Q: What surface of the target does this binder cover?

A: The target is an archaeal ferritin/DPS domain-containing protein. The binder, a nanobody, lies across a helical face rich in charged and small side chains, and reaches onto a neighbouring loop. All structures and binding changes here are computed predictions, not measurements.

Q: Here is the target sequence: MGKKAREIVEISVPEIISDLNRAYADEWLSLYLFWYSSRTTINSNLKLIFEKIYLRDLKHAELLSSRIKTLGGSIIYNPSEMIRIGNCKYPESINSKNEKEMIESLLSFKRCLIEVFNRLIKKTHGKDFITYGIVQEIIKEEIEDEEILESII

And the starting nanobody: AVQLQASGGGFVQPGGSLRLSCAASGFKISFLNVGWFRQAPGKEREFVSAIDNKHGNTYYADSVKGRFTISRDNSKNTVYLQMNSLRAEDTATYYCAALQANVSTDPDDYTYWGQGTQVTVSS

Structure prediction before any mutation:
Amino acid sequence: MGKKAREIVEISVPEIISDLNRAYADEWLSLYLFWYSSRTTINSNLKLIFEKIYLRDLKHAELLSSRIKTLGGSIIYNPSEMIRIGNCKYPESINSKNEKEMIESLLSFKRCLIEVFNRLIKKTHGKDFITYGIVQEIIKEEIEDEEILESII
Amino acid sequence: AVQLQASGGGFVQPGGSLRLSCAASGFKISFLNVGWFRQAPGKEREFVSAIDNKHGNTYYADSVKGRFTISRDNSKNTVYLQMNSLRAEDTATYYCAALQANVSTDPDDYTYWGQGTQVTVSS
């Protein structure tokens, strides 16, 4: 599957698949962090903001999974592997009763995602045009999420 | 804002030792992956060592493996590079750098940079 799609990639396809899986894991971890926060906050405005963000994380996971499959890779199945291979350190706890602390933890995770996708942008530029385009769309939305979270602290 | 302050450089004879420090402020060092890079005159920055934020795994360039040891003290918000058995080729400006995402040997991946500290190994 995707024979020509892989042949036009000018960098190691197994390496890109690995990098995409790590970013895929990060998106699922972000999704769960924002899901948990949306379900535990008593602030209805924060709930709506967190819901919008985890829906974007889901969209990002879908885009990454589709690209991995087109490149001939397999997406991670085991949730414990997502924590192990993910780029971003999962926070030890989220305290929804301290809104500032909660938002700072979520913001830190989003800033790590921006670093992850910036690294992928640089690695794929001029070498894997399709991955570059997908990642560019994702990082734009991650930067928007950063701005939203900064505005409500 | 995250700020990194590198220190501990100096003049030392071959075979000697130095300990570099990278003190962080504005962020907990336990959430940062911290790397050391060095740059000799006319050369590009090269990876020396790093310590990750997940399990404290350490990484070393082949040229320093067995001679240098990286460590982290969370209570002092500081990363250290113990440099033993120093050689003339270790002469360089040493920079500490940090990022939140997984450790990298590519200096362009690092978001935060300290000022350099000079290490000179000469007879």
């Amino acid at each position: 599957m995707g024979k020509k799609a892989r042949e036009i990639v000018e960098i190691s396809v197994p390496e890109i698949i690995s990098d995409l899986n790590r970013a895929y894991a990060d998106e699922w971890l972000s999704l769960y962090l924002f899901w948990y926060s949306s379900r535990t906050t008593i602030n209805s405005n924060l709930k709506l903001i967190f819901e919008k963000i985890y829906l974007r994380d889901l969209k990002h996971a879908e885009l990454l999974s589709s690209r991995i499959k087109t490149l001939g890779g397999s997406i991670i199945y085991n949730p414990s592997e997502m924590i192990r291979i993910g780029n971003c350190k999962y926070p030890e706890s989220i305290n929804s009763k301290n809104e500032k602390e909660m938002i700072e933890s979520l913001l830190s995770f989003k800033r790590c995602l921006i670093e992850v996708f910036n690294r992928l942008i640089k690695k794929t530029h001029g070498k894997d045009f399709i991955t570059y385009g997908i990642v560019q769309e994702i990082i734009k939305e991650e930067i928007e999420d950063e701005e939203i979270l900064e505005s409500i602290i | 804002a995250v700020q990194l302050q590198a220190s501990g450089g100096g003049f030392v004879q071959p075979g000697g030792s130095l300990r570099l420090s990278c003190a962080a402020s504005g962020f907990k060092i336990s959430f940062l992956n911290v790397g050391w890079f060095r740059q000799a005159p006319g050369k590009e920055r090269e990876f020396v060592s790093a310590i990750d934020n997940k399990h404290g795994n350490t990484y070393y360039a082949d040229s320093v493996k067995g001679r240098f040891t990286i460590s982290r003290d969370n209570s002092k918000n500081t990363v250290y590079l113990q440099m033993n058995s120093l050689r003339a080729e270790d002469t360089a400006t040493y920079y500490c750098a940090a990022l939140q995402a997984n450790v990298s040997t590519d200096p362009d991946d690092y978001t935060y940079w300290g000022q350099g500290t000079q290490v000179t190994v000469s007879s």

How do they meet?

A: Numbering runs sequentially along each chain, not by an antibody scheme. The binder's CDR1 and CDR2 meet the target loop around Gly86 and Lys89. CDR3 touches Asn87 in that loop and follows the target helix from Ser108 to Lys122. Each trial is compared with the reference, meaning the best design so far.

Q: The first replacement is Q100Y, in CDR3. What does it do?

A: Gln100 hydrogen-bonds to target Ser108, rests against Cys112 and bonds through its backbone to Glu115. With tyrosine, predicted affinity increases, and this design becomes the reference. The ring lies along target Ser108, Arg111, Cys112 and Glu115, keeping the backbone bond, while binder Phe31 shifts from target Lys89 to Glu104 and Ser108. Broader coverage of the helix probably outweighs the lost hydrogen bonds.

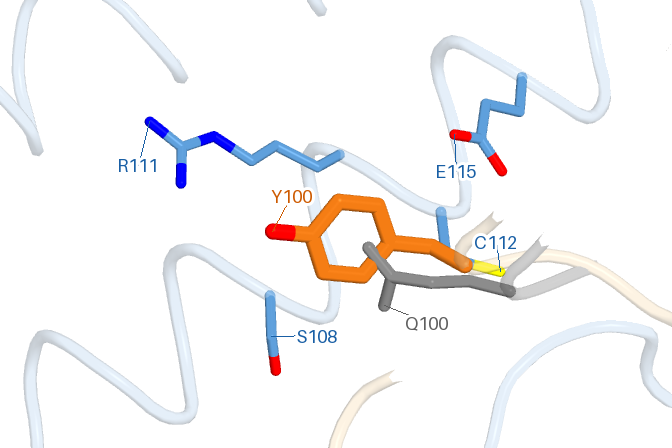
Q100Y, with the old side chain in gray, the new one in orange, and target Ser108, Arg111, Cys112 and Glu115 in blue. Here and below, any dashes link polar atoms that lie close in one sampled model; some don't hold up in repeat predictions, and the text doesn't count them.

Q: What about L99Y, next door?

A: Leu99 only grazes target Glu115 and Arg119. The variant is predicted to bind worse, so leucine stays. Tyrosine makes fuller contact with Glu115, but binder Asn102 loses its backbone hydrogen bond to Arg119. The ring may be too bulky to fit without disturbing CDR3.

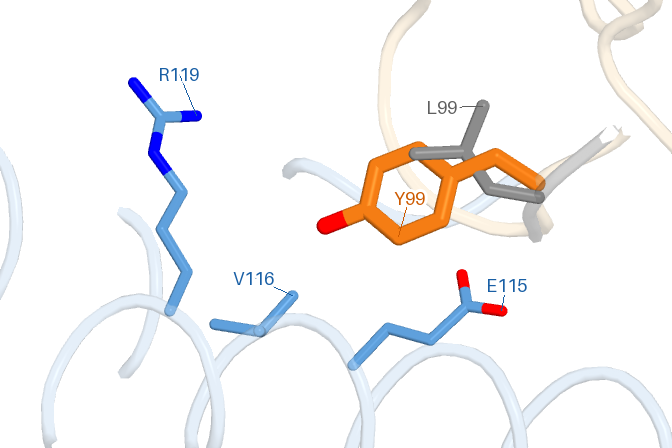
L99Y beside target Glu115, Val116 and Arg119.

Q: D109N removes a charge from CDR3. What follows?

A: Asp109 lies against target Arg119 and forms a salt bridge with it. Predicted affinity is about the same, and the reference is unchanged. Asparagine keeps the contact without the bridge, suggesting that this charge pair adds little.

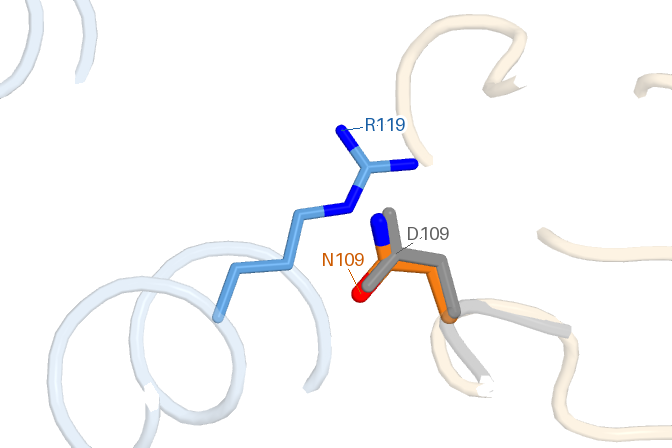
D109N beside target Arg119.

Q: How does F31P fare together with V103Y?

A: Phe31, in CDR1, sits against target Glu104 and Ser108, while Val103, in CDR3, hardly reaches Arg119. The pair is expected to reduce affinity and is dropped. Proline only brushes Ser108, and Tyr103 finds no stable contact. Losing the ring at position 31 is a plausible cause, though neither replacement is tested alone.

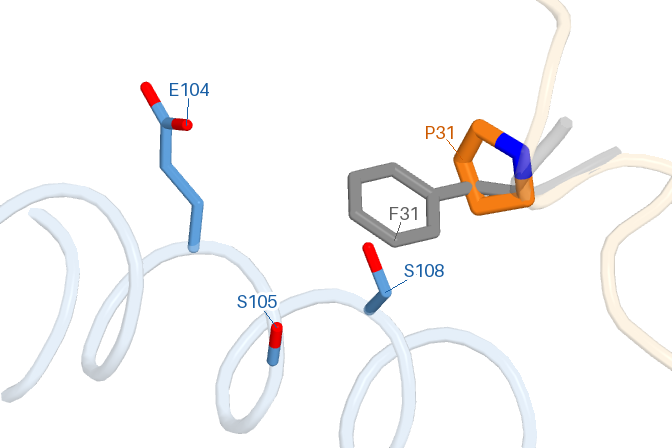
F31P near target Glu104, Ser105 and Ser108.

Q: And two serines, N53S and D109S?

A: Asn53, in CDR2, rests on target Lys89 and makes a backbone hydrogen bond to it; Asp109 pairs with target Arg119. By the model, this design is less likely to bind, so the reference stands. Each serine scarcely reaches its partner, and binder Lys54 also comes off Lys89. The shorter side chains may leave both regions less supported.

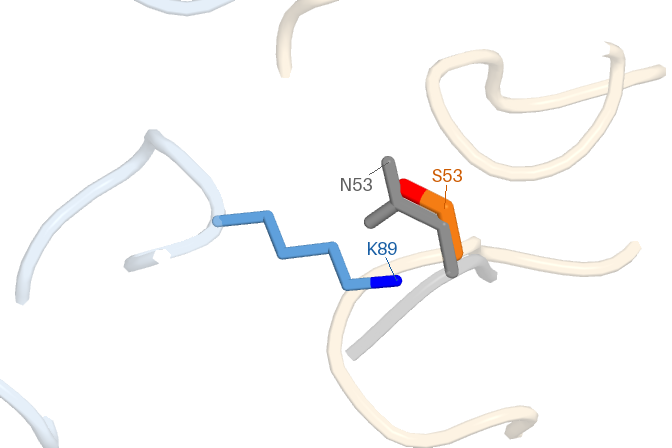
N53S next to target Lys89.

Q: What happens with Y100S?

A: Tyr100 covers the target helix from Ser108 to Glu115. The serine variant is expected to be a far weaker binder and is set aside. The model cannot place it reliably on the target, so there are no new contacts to describe. Presumably serine is too small to replace the surface that the ring supplies.

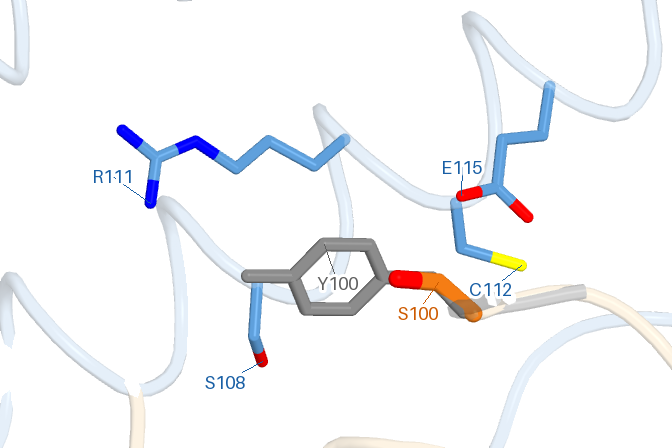
Y100S with target Ser108, Arg111, Cys112 and Glu115.

Q: Next come F31S and D109A. What is the prediction?

A: Phe31 contacts target Glu104 and Ser108, and Asp109 bridges to target Arg119. Predicted affinity decreases, and neither replacement is kept. Ser31 has only a glancing contact with Ser108, as does Ala109 with Arg119. Both give up contact area, so either could be responsible.

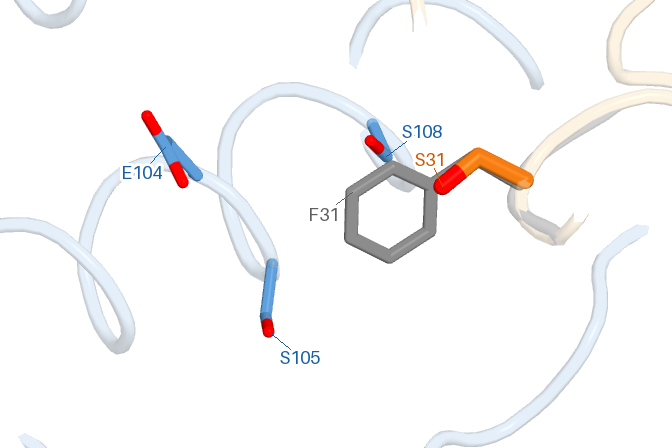
F31S near target Glu104, Ser105 and Ser108.

Q: What do A101E and N102V do in CDR3?

A: Ala101 bonds through its backbone to target Glu115. Asn102 rests against and hydrogen-bonds to target Asn87, and its backbone bonds to Arg119. The combination is predicted to bind worse and is not adopted. Glu101 adds contacts with target Asn87, Cys112, Glu115 and Val116, plus a salt bridge to Arg119, while Val102 touches Asn87 without the old hydrogen bonds. Those lost bonds, or the cost of partly burying glutamate, may outweigh the gains.

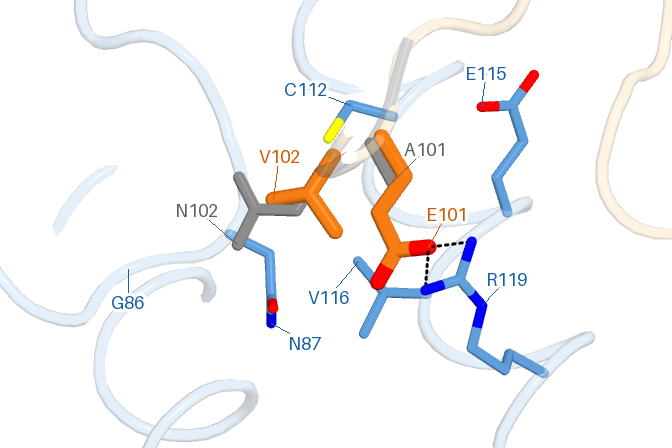
A101E and N102V among target Gly86, Asn87, Cys112, Glu115, Val116 and Arg119.

Q: What about F27W with F31Y, both in CDR1?

A: Both phenylalanines lie against target Ser108, and Phe31 also meets Glu104. Together the replacements are expected to enhance affinity, and both join Tyr100 in the reference. Trp27 reaches target Glu104, Leu107 and Ile153 and hydrogen-bonds to Ser108. Tyr31 keeps the old contacts and adds target Ser105, with a hydrogen bond. Rings carrying polar groups seem to suit this mix of nonpolar surface and serine hydroxyls, but the credit cannot be divided.

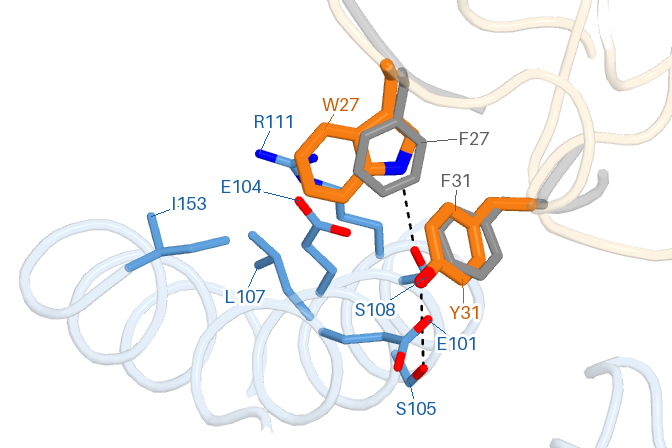
F27W and F31Y with target Glu104, Ser105, Leu107, Ser108 and Ile153.

Q: How does A101L compare with that reference?

A: Ala101 contributes just its backbone bond to target Glu115. Predicted affinity decreases sharply, so alanine stays. Leucine keeps that bond and presses against target Asn87, Glu115, Val116 and Arg119. However, backbone hydrogen bonds disappear between binder Asn102 and target Asn87, and between binder Asp108 and target Lys122. The larger side chain probably wedges CDR3 out of position, so added contact need not mean a better fit.

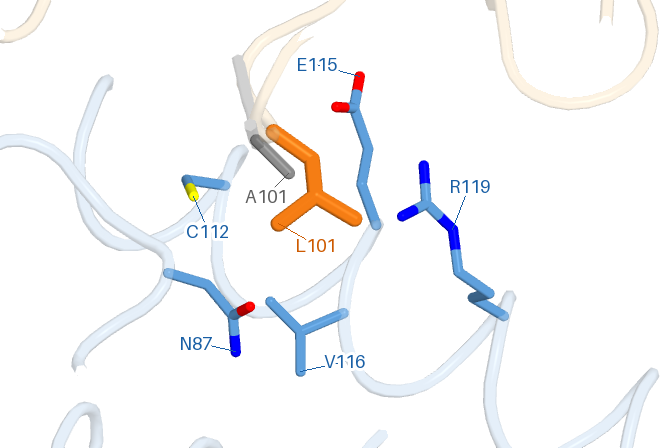
A101L among target Asn87, Cys112, Glu115, Val116 and Arg119.

Q: And Y31L?

A: Tyr31 spans target Glu104, Ser105 and Ser108, hydrogen-bonding to Ser105. This variant is expected to be a weaker binder, and tyrosine is retained. Leucine merely skims Ser108. Hydrophobicity alone apparently cannot replace the ring's reach and its hydroxyl.

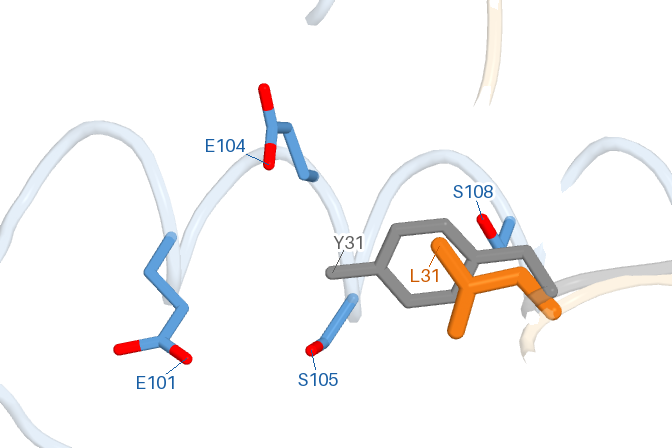
Y31L near target Glu101, Glu104, Ser105 and Ser108.

Q: What if both tyrosines change, as Y31N and Y100F?

A: Tyr31 has its hold around target Ser105, and in this reference Tyr100 also hydrogen-bonds to target Arg111. The model makes this design less likely to bind, and it is dropped. Phe100 covers the same residues but lacks the Arg111 bond, while Asn31 only grazes target Lys89 and Ser108. Position 31 loses more contact, although the missing hydroxyl at 100 may matter too.

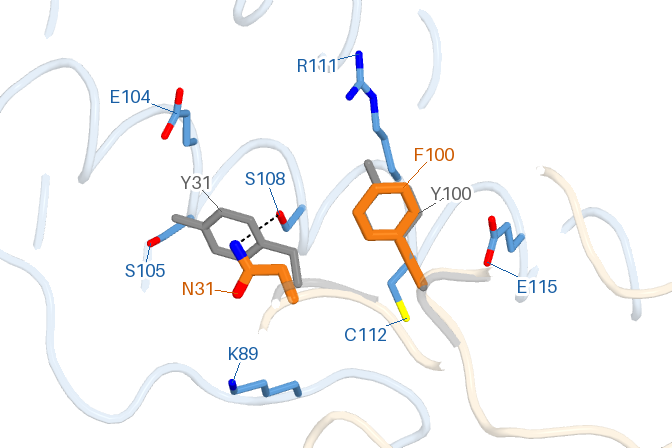
Y31N and Y100F with target Lys89, Ser105, Ser108, Arg111, Cys112 and Glu115.

Q: How about Y31W combined with D109N?

A: Tyr31 lies on target Glu104, Ser105 and Ser108, and Asp109 pairs with target Arg119. The variant is predicted to bind about as well as the reference, which stays. Trp31 loses the Ser105 hydrogen bond but spreads over target Lys89, Pro91, Ser105 and Ser108, and Asn109 still touches Arg119. Since D109N alone changes little, position 31 seems to tolerate another large aromatic.

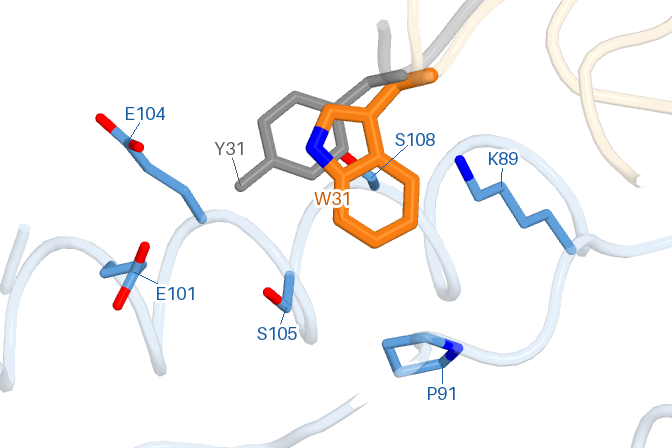
Y31W with target Lys89, Pro91, Glu104, Ser105 and Ser108.

Q: What comes of N53G and Y100W?

A: Asn53 holds target Lys89, while Tyr100 lies along the helix and bonds to target Arg111. This pair is expected to reduce affinity greatly and is discarded. Gly53 has no lasting contact, and Trp100 covers the same residues as tyrosine without the Arg111 bond. Binder Trp27 and Asn102 also lose their hydrogen bonds to target Ser108 and Asn87, respectively. A looser CDR2, an oversized ring or both may unsettle the wider interface.

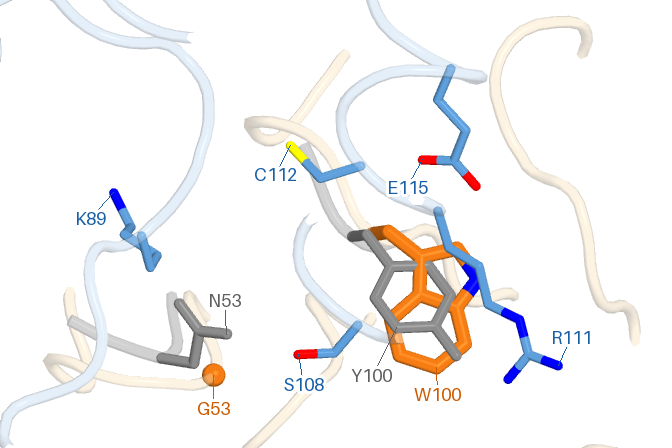
N53G and Y100W with target Lys89, Ser108, Arg111, Cys112 and Glu115.

Q: S30R puts a positive charge in CDR1. What is its effect?

A: Ser30 makes only marginal contact with target Lys89. Predicted affinity is essentially unchanged, so serine remains. Arginine forms a salt bridge with target Glu101, while binder Asp108 loses its backbone bond to target Lys122. These may cancel, or a bridge at the rim may gain little in competition with water.

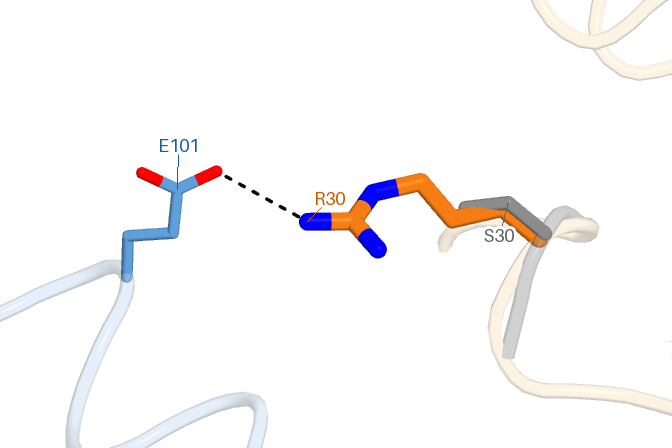
S30R beside target Glu101.

Q: And L99K, in CDR3?

A: Leu99 still just brushes target Glu115 and Arg119. The lysine variant is expected to be a stronger binder and becomes the reference. The contacts do not explain this: Lys99 hardly touches Glu115, and binder Asn102, Asp108 and Asp109 lose some contact with target Arg119 and Lys122. One possibility is longer-range attraction to Glu115, which neither leucine nor tyrosine offers.

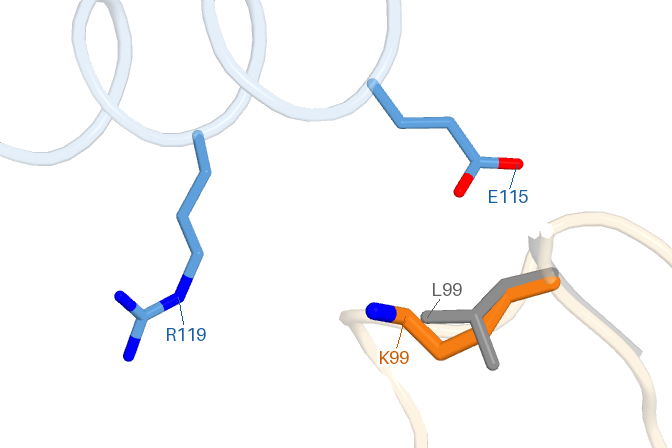
L99K near target Glu115 and Arg119.

Q: What do K28R and A101M do together?

A: Lys28, in CDR1, forms salt bridges with target Glu101 and Glu104, and Ala101 has its backbone bond to target Glu115. The design is predicted to bind worse, and neither replacement is carried forward. Arg28 preserves the bridges, while Met101 adds contacts with target Asn87, Glu115, Val116 and Arg119. Crowding at binder position 101 is the likelier cause, given the leucine result, but this trial does not isolate it.

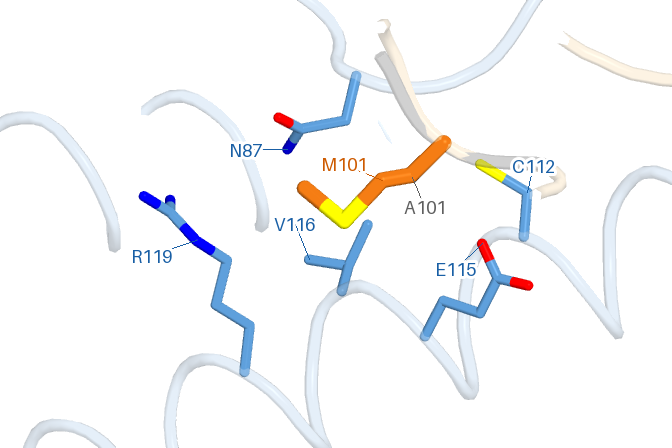
A101M among target Asn87, Cys112, Glu115, Val116 and Arg119.

Q: How does Y31L fare now that Lys99 is present?

A: Tyr31 still covers target Glu104, Ser105 and Ser108, with its bond to Ser105. Predicted affinity again decreases, leaving the reference as it is. Leucine scarcely meets Ser108, and binder Lys28 loses its bridge to target Glu101. The same result in both backgrounds supports a preference for an aromatic ring here.

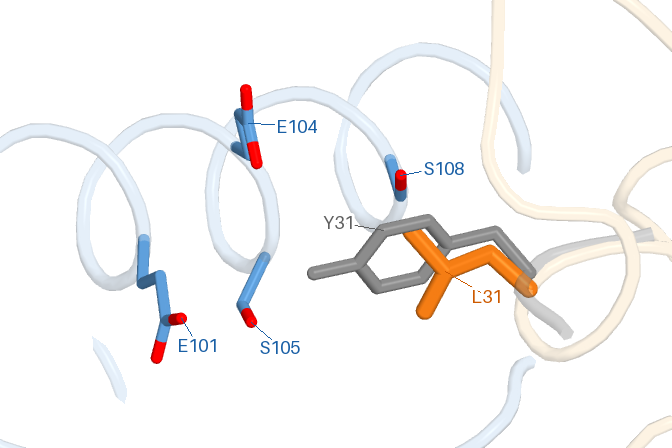
Y31L with target Glu101, Glu104, Ser105 and Ser108.

Q: Which design is best overall?

A: The one carrying F27W, F31Y, L99K and Q100Y, which is predicted to bind far better than the starting nanobody, with a confidently modelled interface.

Its sequence is: AVQLQASGGGFVQPGGSLRLSCAASGWKISYLNVGWFRQAPGKEREFVSAIDNKHGNTYYADSVKGRFTISRDNSKNTVYLQMNSLRAEDTATYYCAAKYANVSTDPDDYTYWGQGTQVTVSS

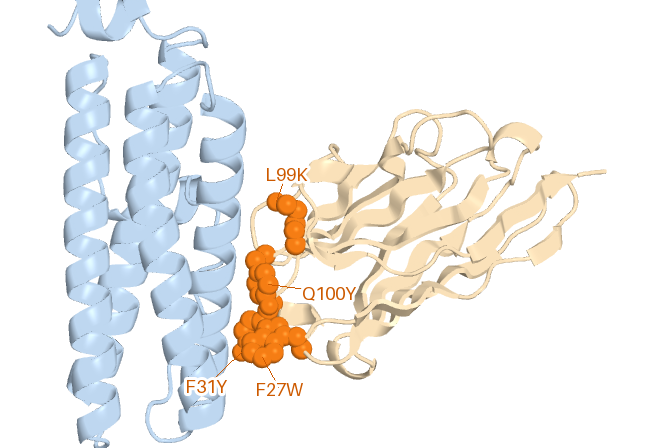
The whole final complex, with the target in pale blue, the binder in pale orange and the side chains that differ from the start as orange spheres.

Q: So what does this target want from a binder?

A: The predictions favor aromatic side chains that can also hydrogen-bond, gathered around target Ser108. Binder Tyr100 covers the helix from there to Glu115, Trp27 reaches target Leu107 and Ile153, and Tyr31 lies over target Ser105, where tryptophan also seems acceptable.

They also favor a small residue at binder position 101, with its backbone bonded to target Glu115, and lysine at 99, for uncertain reasons. Binder Asn53 and Asn102 hold the target loop at Lys89 and Asn87 and look worth keeping, though each is only replaced alongside another residue. Binder Lys28 pairs with target Glu101 and Glu104, but salt bridges are no sure gain: adding one at binder position 30 or removing one with D109N leaves predicted affinity about level.

The changes to avoid, by these predictions, are a nonaromatic residue at 31, tyrosine at 99, serine and possibly tryptophan at 100, and a larger side chain at 101, however much extra contact it appears to make.